Biochemist: Which surface of the target, a DUF2004 domain-containing protein from Rhodovulum, does this nanobody cover?

Structural biologist: Mostly a face of beta strands, with neighbouring loops and a little helix. Structures and outcomes here are all computed, so nothing said about binding comes from measurement.

Biochemist: The target sequence is: METTAFGTIRLEDGQAMLPVGPGLLRPAGLDLLATVGDRAAMTAAAAFLDALPRHLETVRGHLLDGLDTEPARYAGLFPELACKSAVSADALWNSLALQSVWTDDTGTVTLDFAVDGAEQGPTLSAAFALDGTLKGLAVRP

The starting nanobody is: QLQLVESGGGLVQAGGSMRLSCAASRNITNYFMGWHRQAPGKQRELVAKIKYDGAFYADSVKGRFTISRDNTKNTVYLQMNSLKVEDTAVYYCAANDLSKFENYWGQGTQVTVSS

Predicted starting complex, target first:
Amino acid sequence: METTAFGTIRLEDGQAMLPVGPGLLRPAGLDLLATVGDRAAMTAAAAFLDALPRHLETVRGHLLDGLDTEPARYAGLFPELACKSAVSADALWNSLALQSVWTDDTGTVTLDFAVDGAEQGPTLSAAFALDGTLKGLAVRP
Amino acid sequence: QLQLVESGGGLVQAGGSMRLSCAASRNITNYFMGWHRQAPGKQRELVAKIKYDGAFYADSVKGRFTISRDNTKNTVYLQMNSLKVEDTAVYYCAANDLSKFENYWGQGTQVTVSS
């Protein structure tokens, strides 16, 4: 798979390590198995990865809105919300690291985030259409 | 270490149904959970995998097999319907932590489909 942002990505059984690059400060897991054997889907997935900074900004915007309007929805992800911390919404966003990007048979692209430095714990998942439209955010326990 | 134990295999007639179960030793919410199979004389192949509510199926089983999970029981299931003789294989449960590139395997369970 050829990308501008990450160069050539060599998939083994649909998986690879996505290296540091635009929008990505740490390596992340990549699973694109659902696109293998479908040229249009592989091309769209490559374009999705080349636009990763834009997709991350979309996730950030939706998270910040949700933290303002529905903070209880995110309390499982951010324990600071339960203890009257003075931590800003931007600091909460900056505590997240992208862990993985993966596809399924429906064409949904999912971005999984975890609090940086956590070995195990809840994740934030952002579901996108392959064209880059955000379908929604969910907190996973 | 994550341990996986398969159950539910056996003998079934073609056209029949069977459900496989895989019990995990700890929380599986953030793993890709999946089923692979190895038929006699063939390479092991992915059958299905799931993370959250997103699934992938091999073309040979689409519409016949359904993967599911119960995170409260740390258990993954494979419902196999409209079974064919070519579905005869040892079925292995697998767990994949994509963020760490780690894979864990069960011991396998035999499924035999008779004509």

The first round is L98M in CDR3, where the leucine rests against the target's Q15, G29, L30, D31 and S100. What happens?

Structural biologist: It ranks worse than the start, so leucine stays. Methionine keeps every partner except Q15, which suggests that this contact matters.

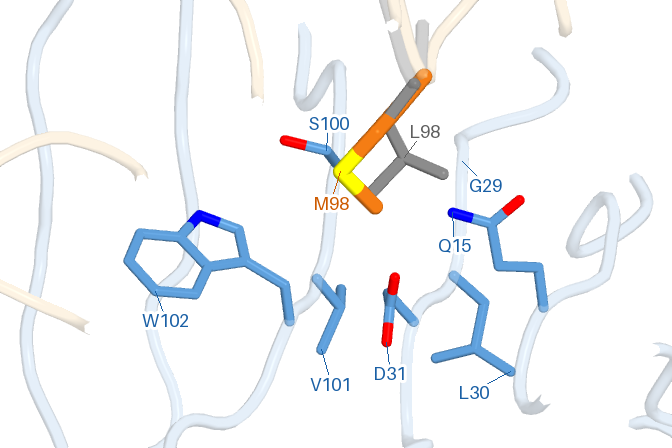
L98M near target Q15, G29, D31 and S100, with the old side chain gray, the new one orange and target residues blue. These views use one predicted model apiece and draw its polar contacts as dashes; some don't hold up in repeat predictions, and the text doesn't count them.

Biochemist: In CDR2, Y52 lies against target W102, D112, S125 and R140, and hydrogen-bonds to D112 and T123. How does Y52S fare?

Structural biologist: It ranks about level and is not kept. Serine retains only W102 and R140, and binder S99 loses target Q99. However, binder K51 gains a hydrogen bond to target S100, and binder D53 a salt bridge to R140, which may compensate.

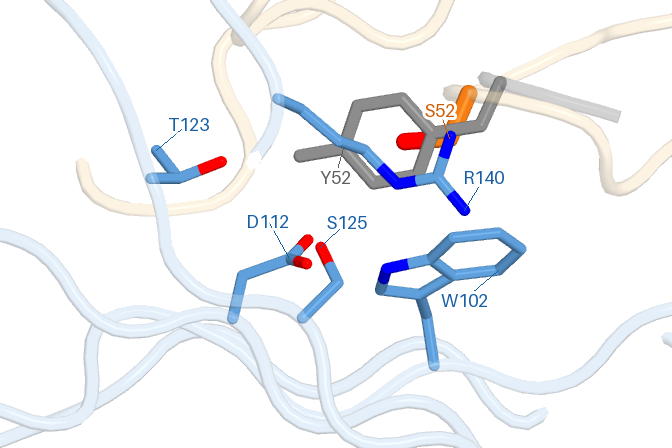
Y52S beside target W102, D112, T123, S125 and R140.

Biochemist: What about L98V, shortening the leucine that spans target Q15, G29, L30, D31 and S100?

Structural biologist: The predicted effect is neutral, and leucine remains. Valine reaches only Q15 and G29. Taken with methionine, that hints that touching Q15 counts for more than covering the whole patch.

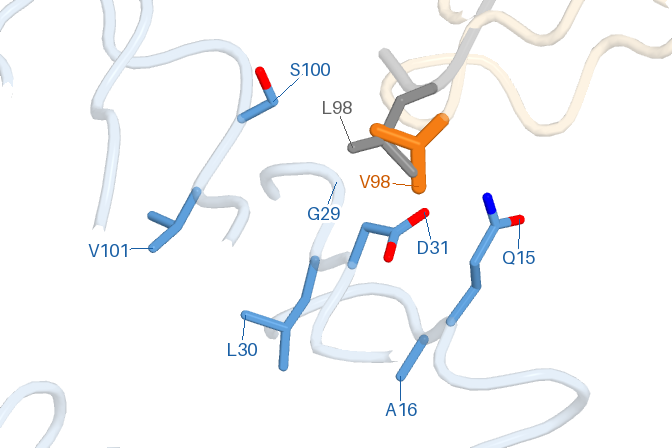
L98V with target Q15, G29, L30, D31 and S100.

Biochemist: Next door, binder S99 sits against target Q99. And S99T?

Structural biologist: It ties with the running best and is set aside. Threonine still meets Q99, and its extra methyl group brings no new partner.

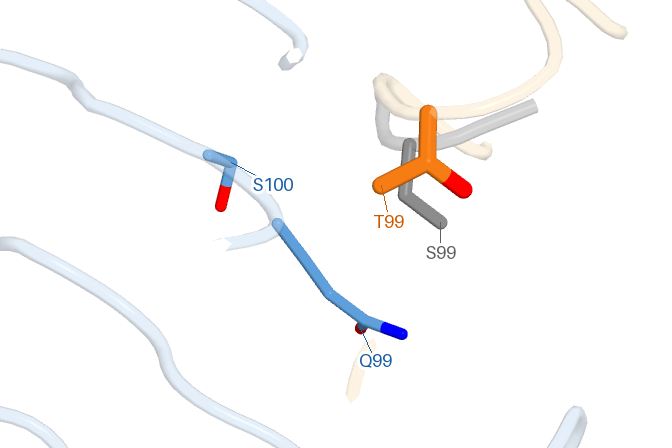
S99T beside target Q99 and S100.

Biochemist: G54 in CDR2 only grazes target W102 and D104. What does G54N do?

Structural biologist: The ranking hardly moves, so the edit is dropped. Asparagine contacts both and hydrogen-bonds to D104, but the backbone hydrogen bond between binder A55 and target D105 disappears. Gain and loss may cancel.

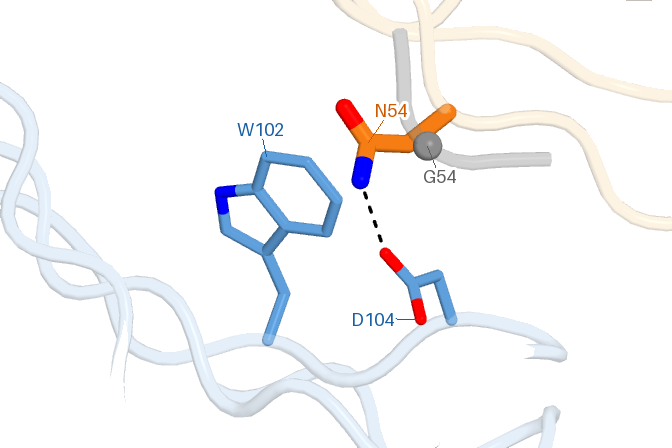
G54N with target W102 and D104.

Biochemist: F56, also in CDR2, leans on the target's helical L33 and A34 and on loop residue D105. How does F56M compare?

Structural biologist: It is equivalent by the score, and phenylalanine stays. Methionine trades L33 for target D104, so a flexible nonpolar chain can apparently stand in for the ring.

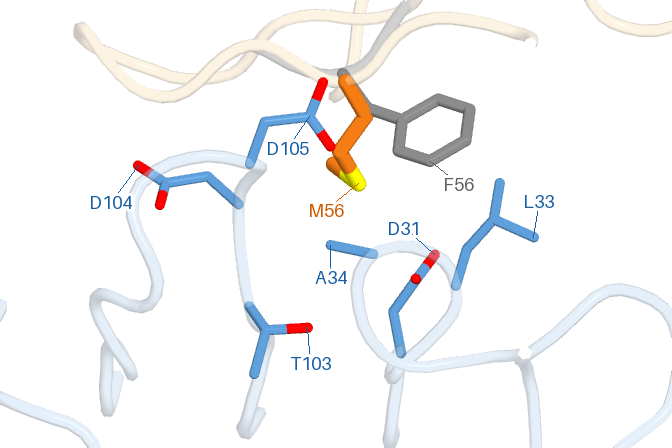
F56M near target L33, A34, D104 and D105.

Biochemist: K49 in CDR2 forms a salt bridge with target D31 and lies against L33. What follows from K49M?

Structural biologist: The predicted effect is strongly negative, and the edit is rejected. The nanobody cannot be placed reliably, so there are no contacts to read. Methionine resembles lysine in shape but is uncharged, which points to the lost salt bridge.

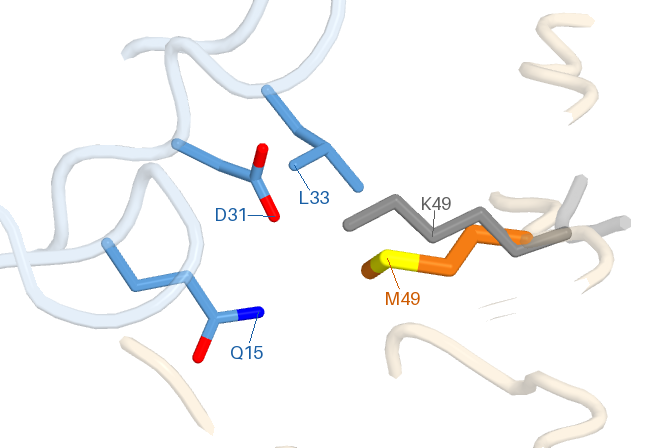
K49M with target Q15, D31 and L33.

Biochemist: And K49Y, putting a ring where the lysine meets D31 and L33?

Structural biologist: It ranks far worse, so lysine stays. Again the modelled placement is uncertain. Tyrosine can donate a hydrogen bond, but that is probably no substitute for a positive charge facing aspartate.

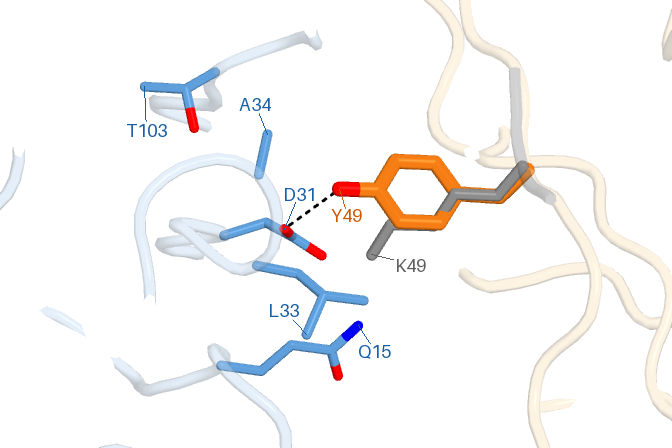
K49Y near target Q15, D31, L33 and A34.

Biochemist: Back in CDR3, S99A takes the hydroxyl off the serine touching target Q99. What is the result?

Structural biologist: It is superior by the score and becomes the running best. Alanine keeps the same partner, so the contacts do not explain the gain. Serine and threonine both carry a hydroxyl, which may be costly to shield from water here.

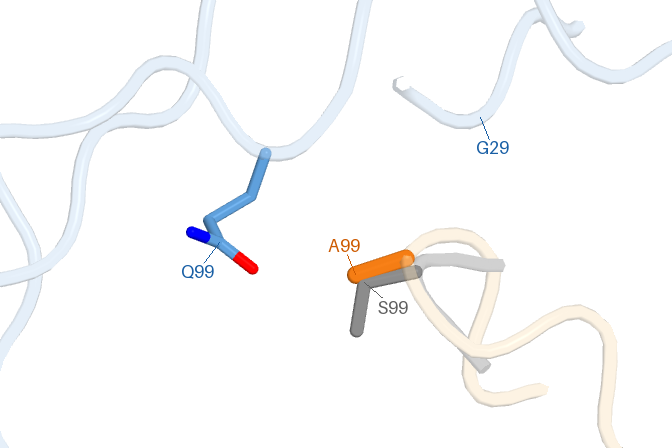
S99A beside target G29 and Q99.

Biochemist: With S99A in place, CDR3's F101 covers target Q15, A16 and M17. What about F101L?

Structural biologist: The predicted effect is positive, and the edit is carried forward. Leucine touches the same residues. Perhaps it fits this strand more comfortably than a rigid ring, though the contacts cannot show that.

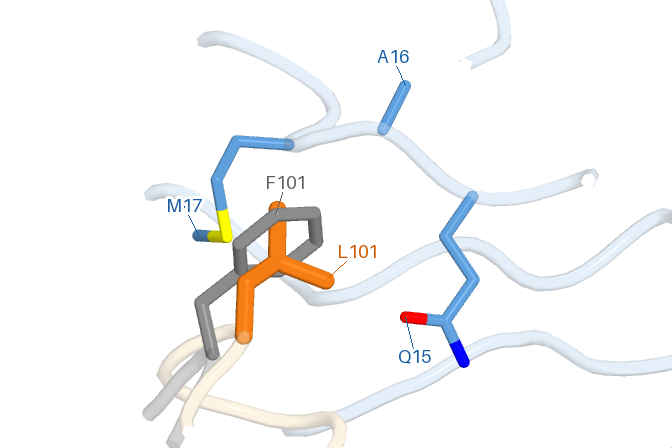
F101L against target Q15, A16 and M17.

Biochemist: Binder A55 hydrogen-bonds to target D105, backbone to backbone. How does A55P rank?

Structural biologist: About the same, so alanine remains. The bond survives. Proline has no amide hydrogen, so this position presumably contributes its carbonyl.

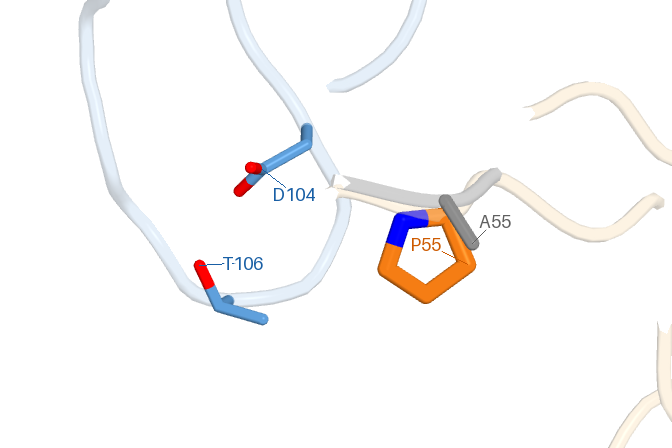
A55P near target D104 and T106.

Biochemist: K49N puts a short polar side chain where lysine pairs with target D31 and touches L33. How does that round go?

Structural biologist: It is far inferior by the score and is discarded. Asparagine scarcely reaches either residue, and binder Y52 loses its packing against target S125. Polarity alone seems insufficient without lysine's length and charge.

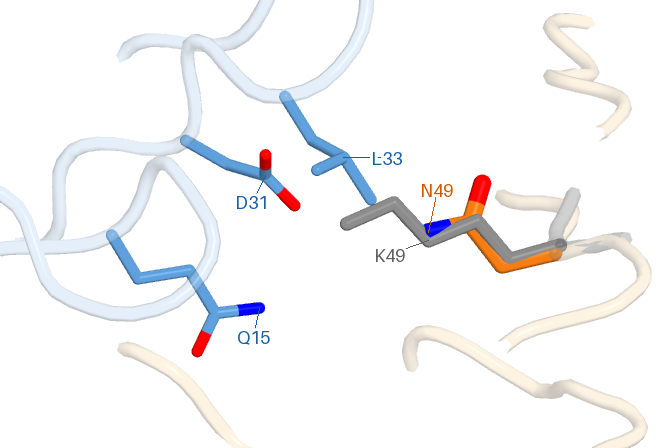
K49N with target Q15, D31 and L33.

Biochemist: And K49F, a hydrophobic ring in place of that lysine against D31 and L33?

Structural biologist: It ranks far worse, and lysine is retained. No trustworthy arrangement of the complex emerges. A ring might suit L33, but would likely leave D31 without its charged partner.

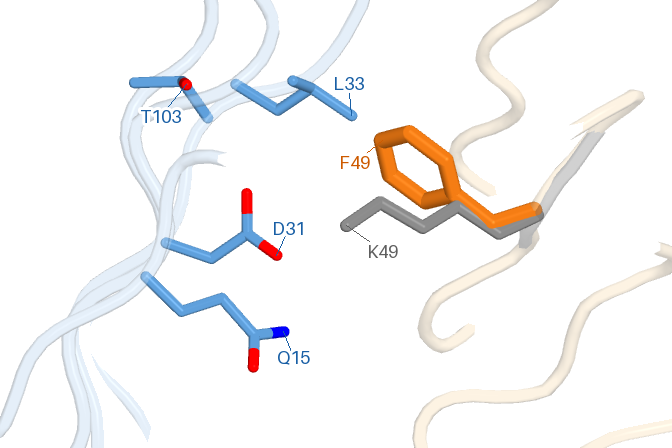
K49F laid onto the earlier design's pose, near target Q15, D31 and L33.

Biochemist: G54 still just brushes target W102 and D104. What does G54S give?

Structural biologist: It ranks better and joins the running best. Serine rests on W102 and hydrogen-bonds to D104. Binder Y52 moves its hydrogen bond from target T123 to S125, where it no longer packs, and the A55 backbone bond to D105 is lost. Asparagine also bonds to D104 without any benefit, so serine's smaller size or the shift at Y52 may make the difference.

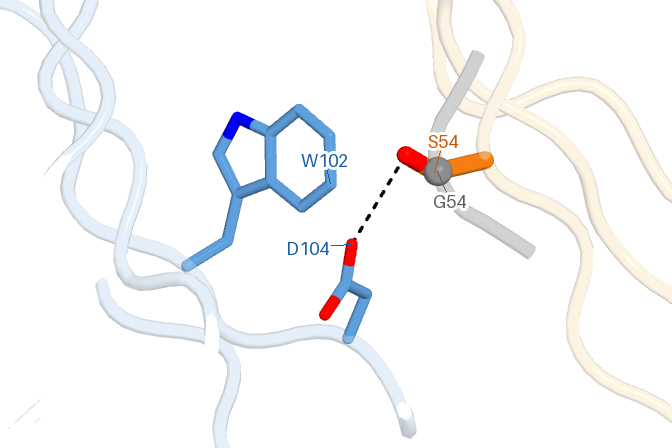
G54S with target W102 and D104.

Biochemist: Its neighbour D53 has no consistent contact with the target. What about D53E?

Structural biologist: The score is essentially unchanged, and aspartate stays. The longer glutamate forms a salt bridge with target R140, but the cost of ordering and desolvating it may offset the attraction.

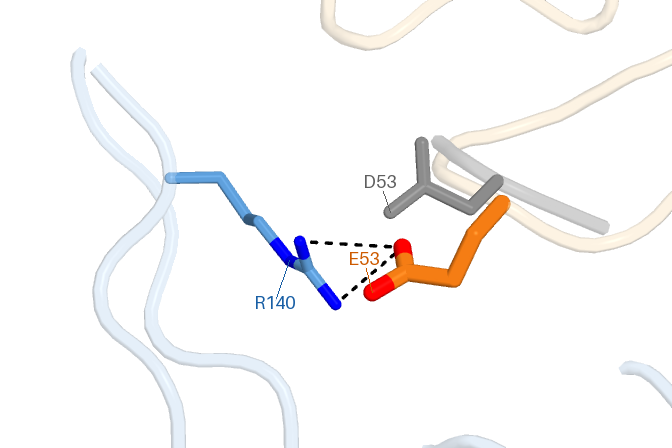
D53E beside target R140.

Biochemist: In the running best, CDR1's Y31 lies against target Q120 and hydrogen-bonds to it. How does Y31F fare?

Structural biologist: It comes out level and is not adopted. Phenylalanine holds no lasting contact, and binder Y52 loses its bond to target S125, so these interactions seem to add little.

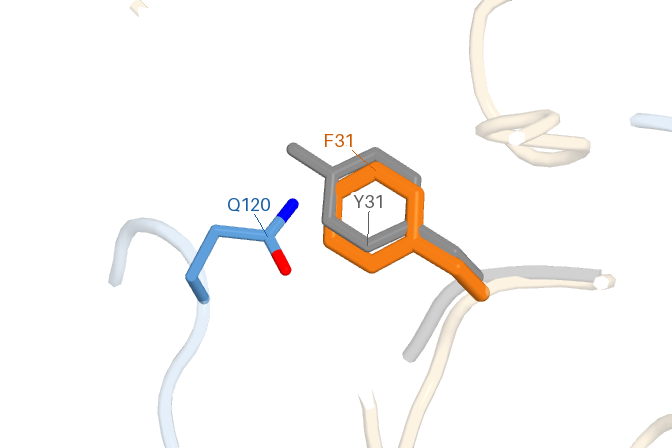
Y31F beside target Q120.

Biochemist: Which design is best overall?

Structural biologist: The one carrying G54S/S99A/F101L. It ranks far better than the start, and its interface is predicted with confidence. Its sequence is: QLQLVESGGGLVQAGGSMRLSCAASRNITNYFMGWHRQAPGKQRELVAKIKYDSAFYADSVKGRFTISRDNTKNTVYLQMNSLKVEDTAVYYCAANDLAKLENYWGQGTQVTVSS

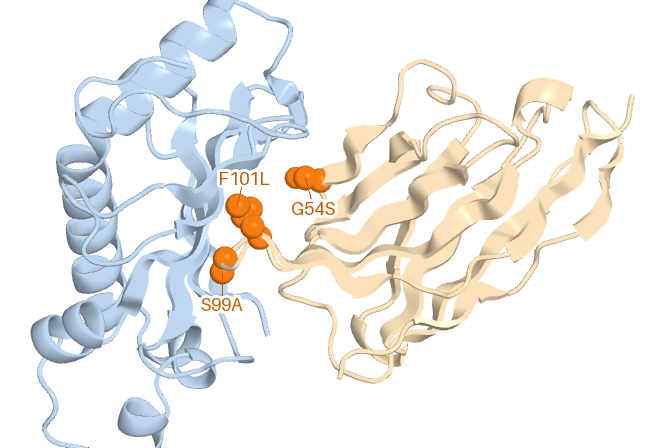
The final complex, with the target pale blue, the binder pale orange and the G54S/S99A/F101L side chains as orange spheres.

Biochemist: So what does this target want from a binder?

Structural biologist: Above all, the predictions favor lysine at binder position 49, facing target D31. Binder F32, K51 and Y52 gather around target W102, and K51 pairs with target D112, though F32 and K51 are untested and Y52 can give way to serine. A small hydroxyl side chain is favored at 54, beside target D104.

In CDR3, the predictions favor aliphatic side chains: leucine or valine at 98 touching target Q15, alanine at 99, and leucine at 101 over target Q15 to M17. The swaps tried at binder 31, 53, 55 and 56 make little difference. The predictions argue against methionine at 98 and, most strongly, against an uncharged residue at 49, whether aliphatic, aromatic or polar.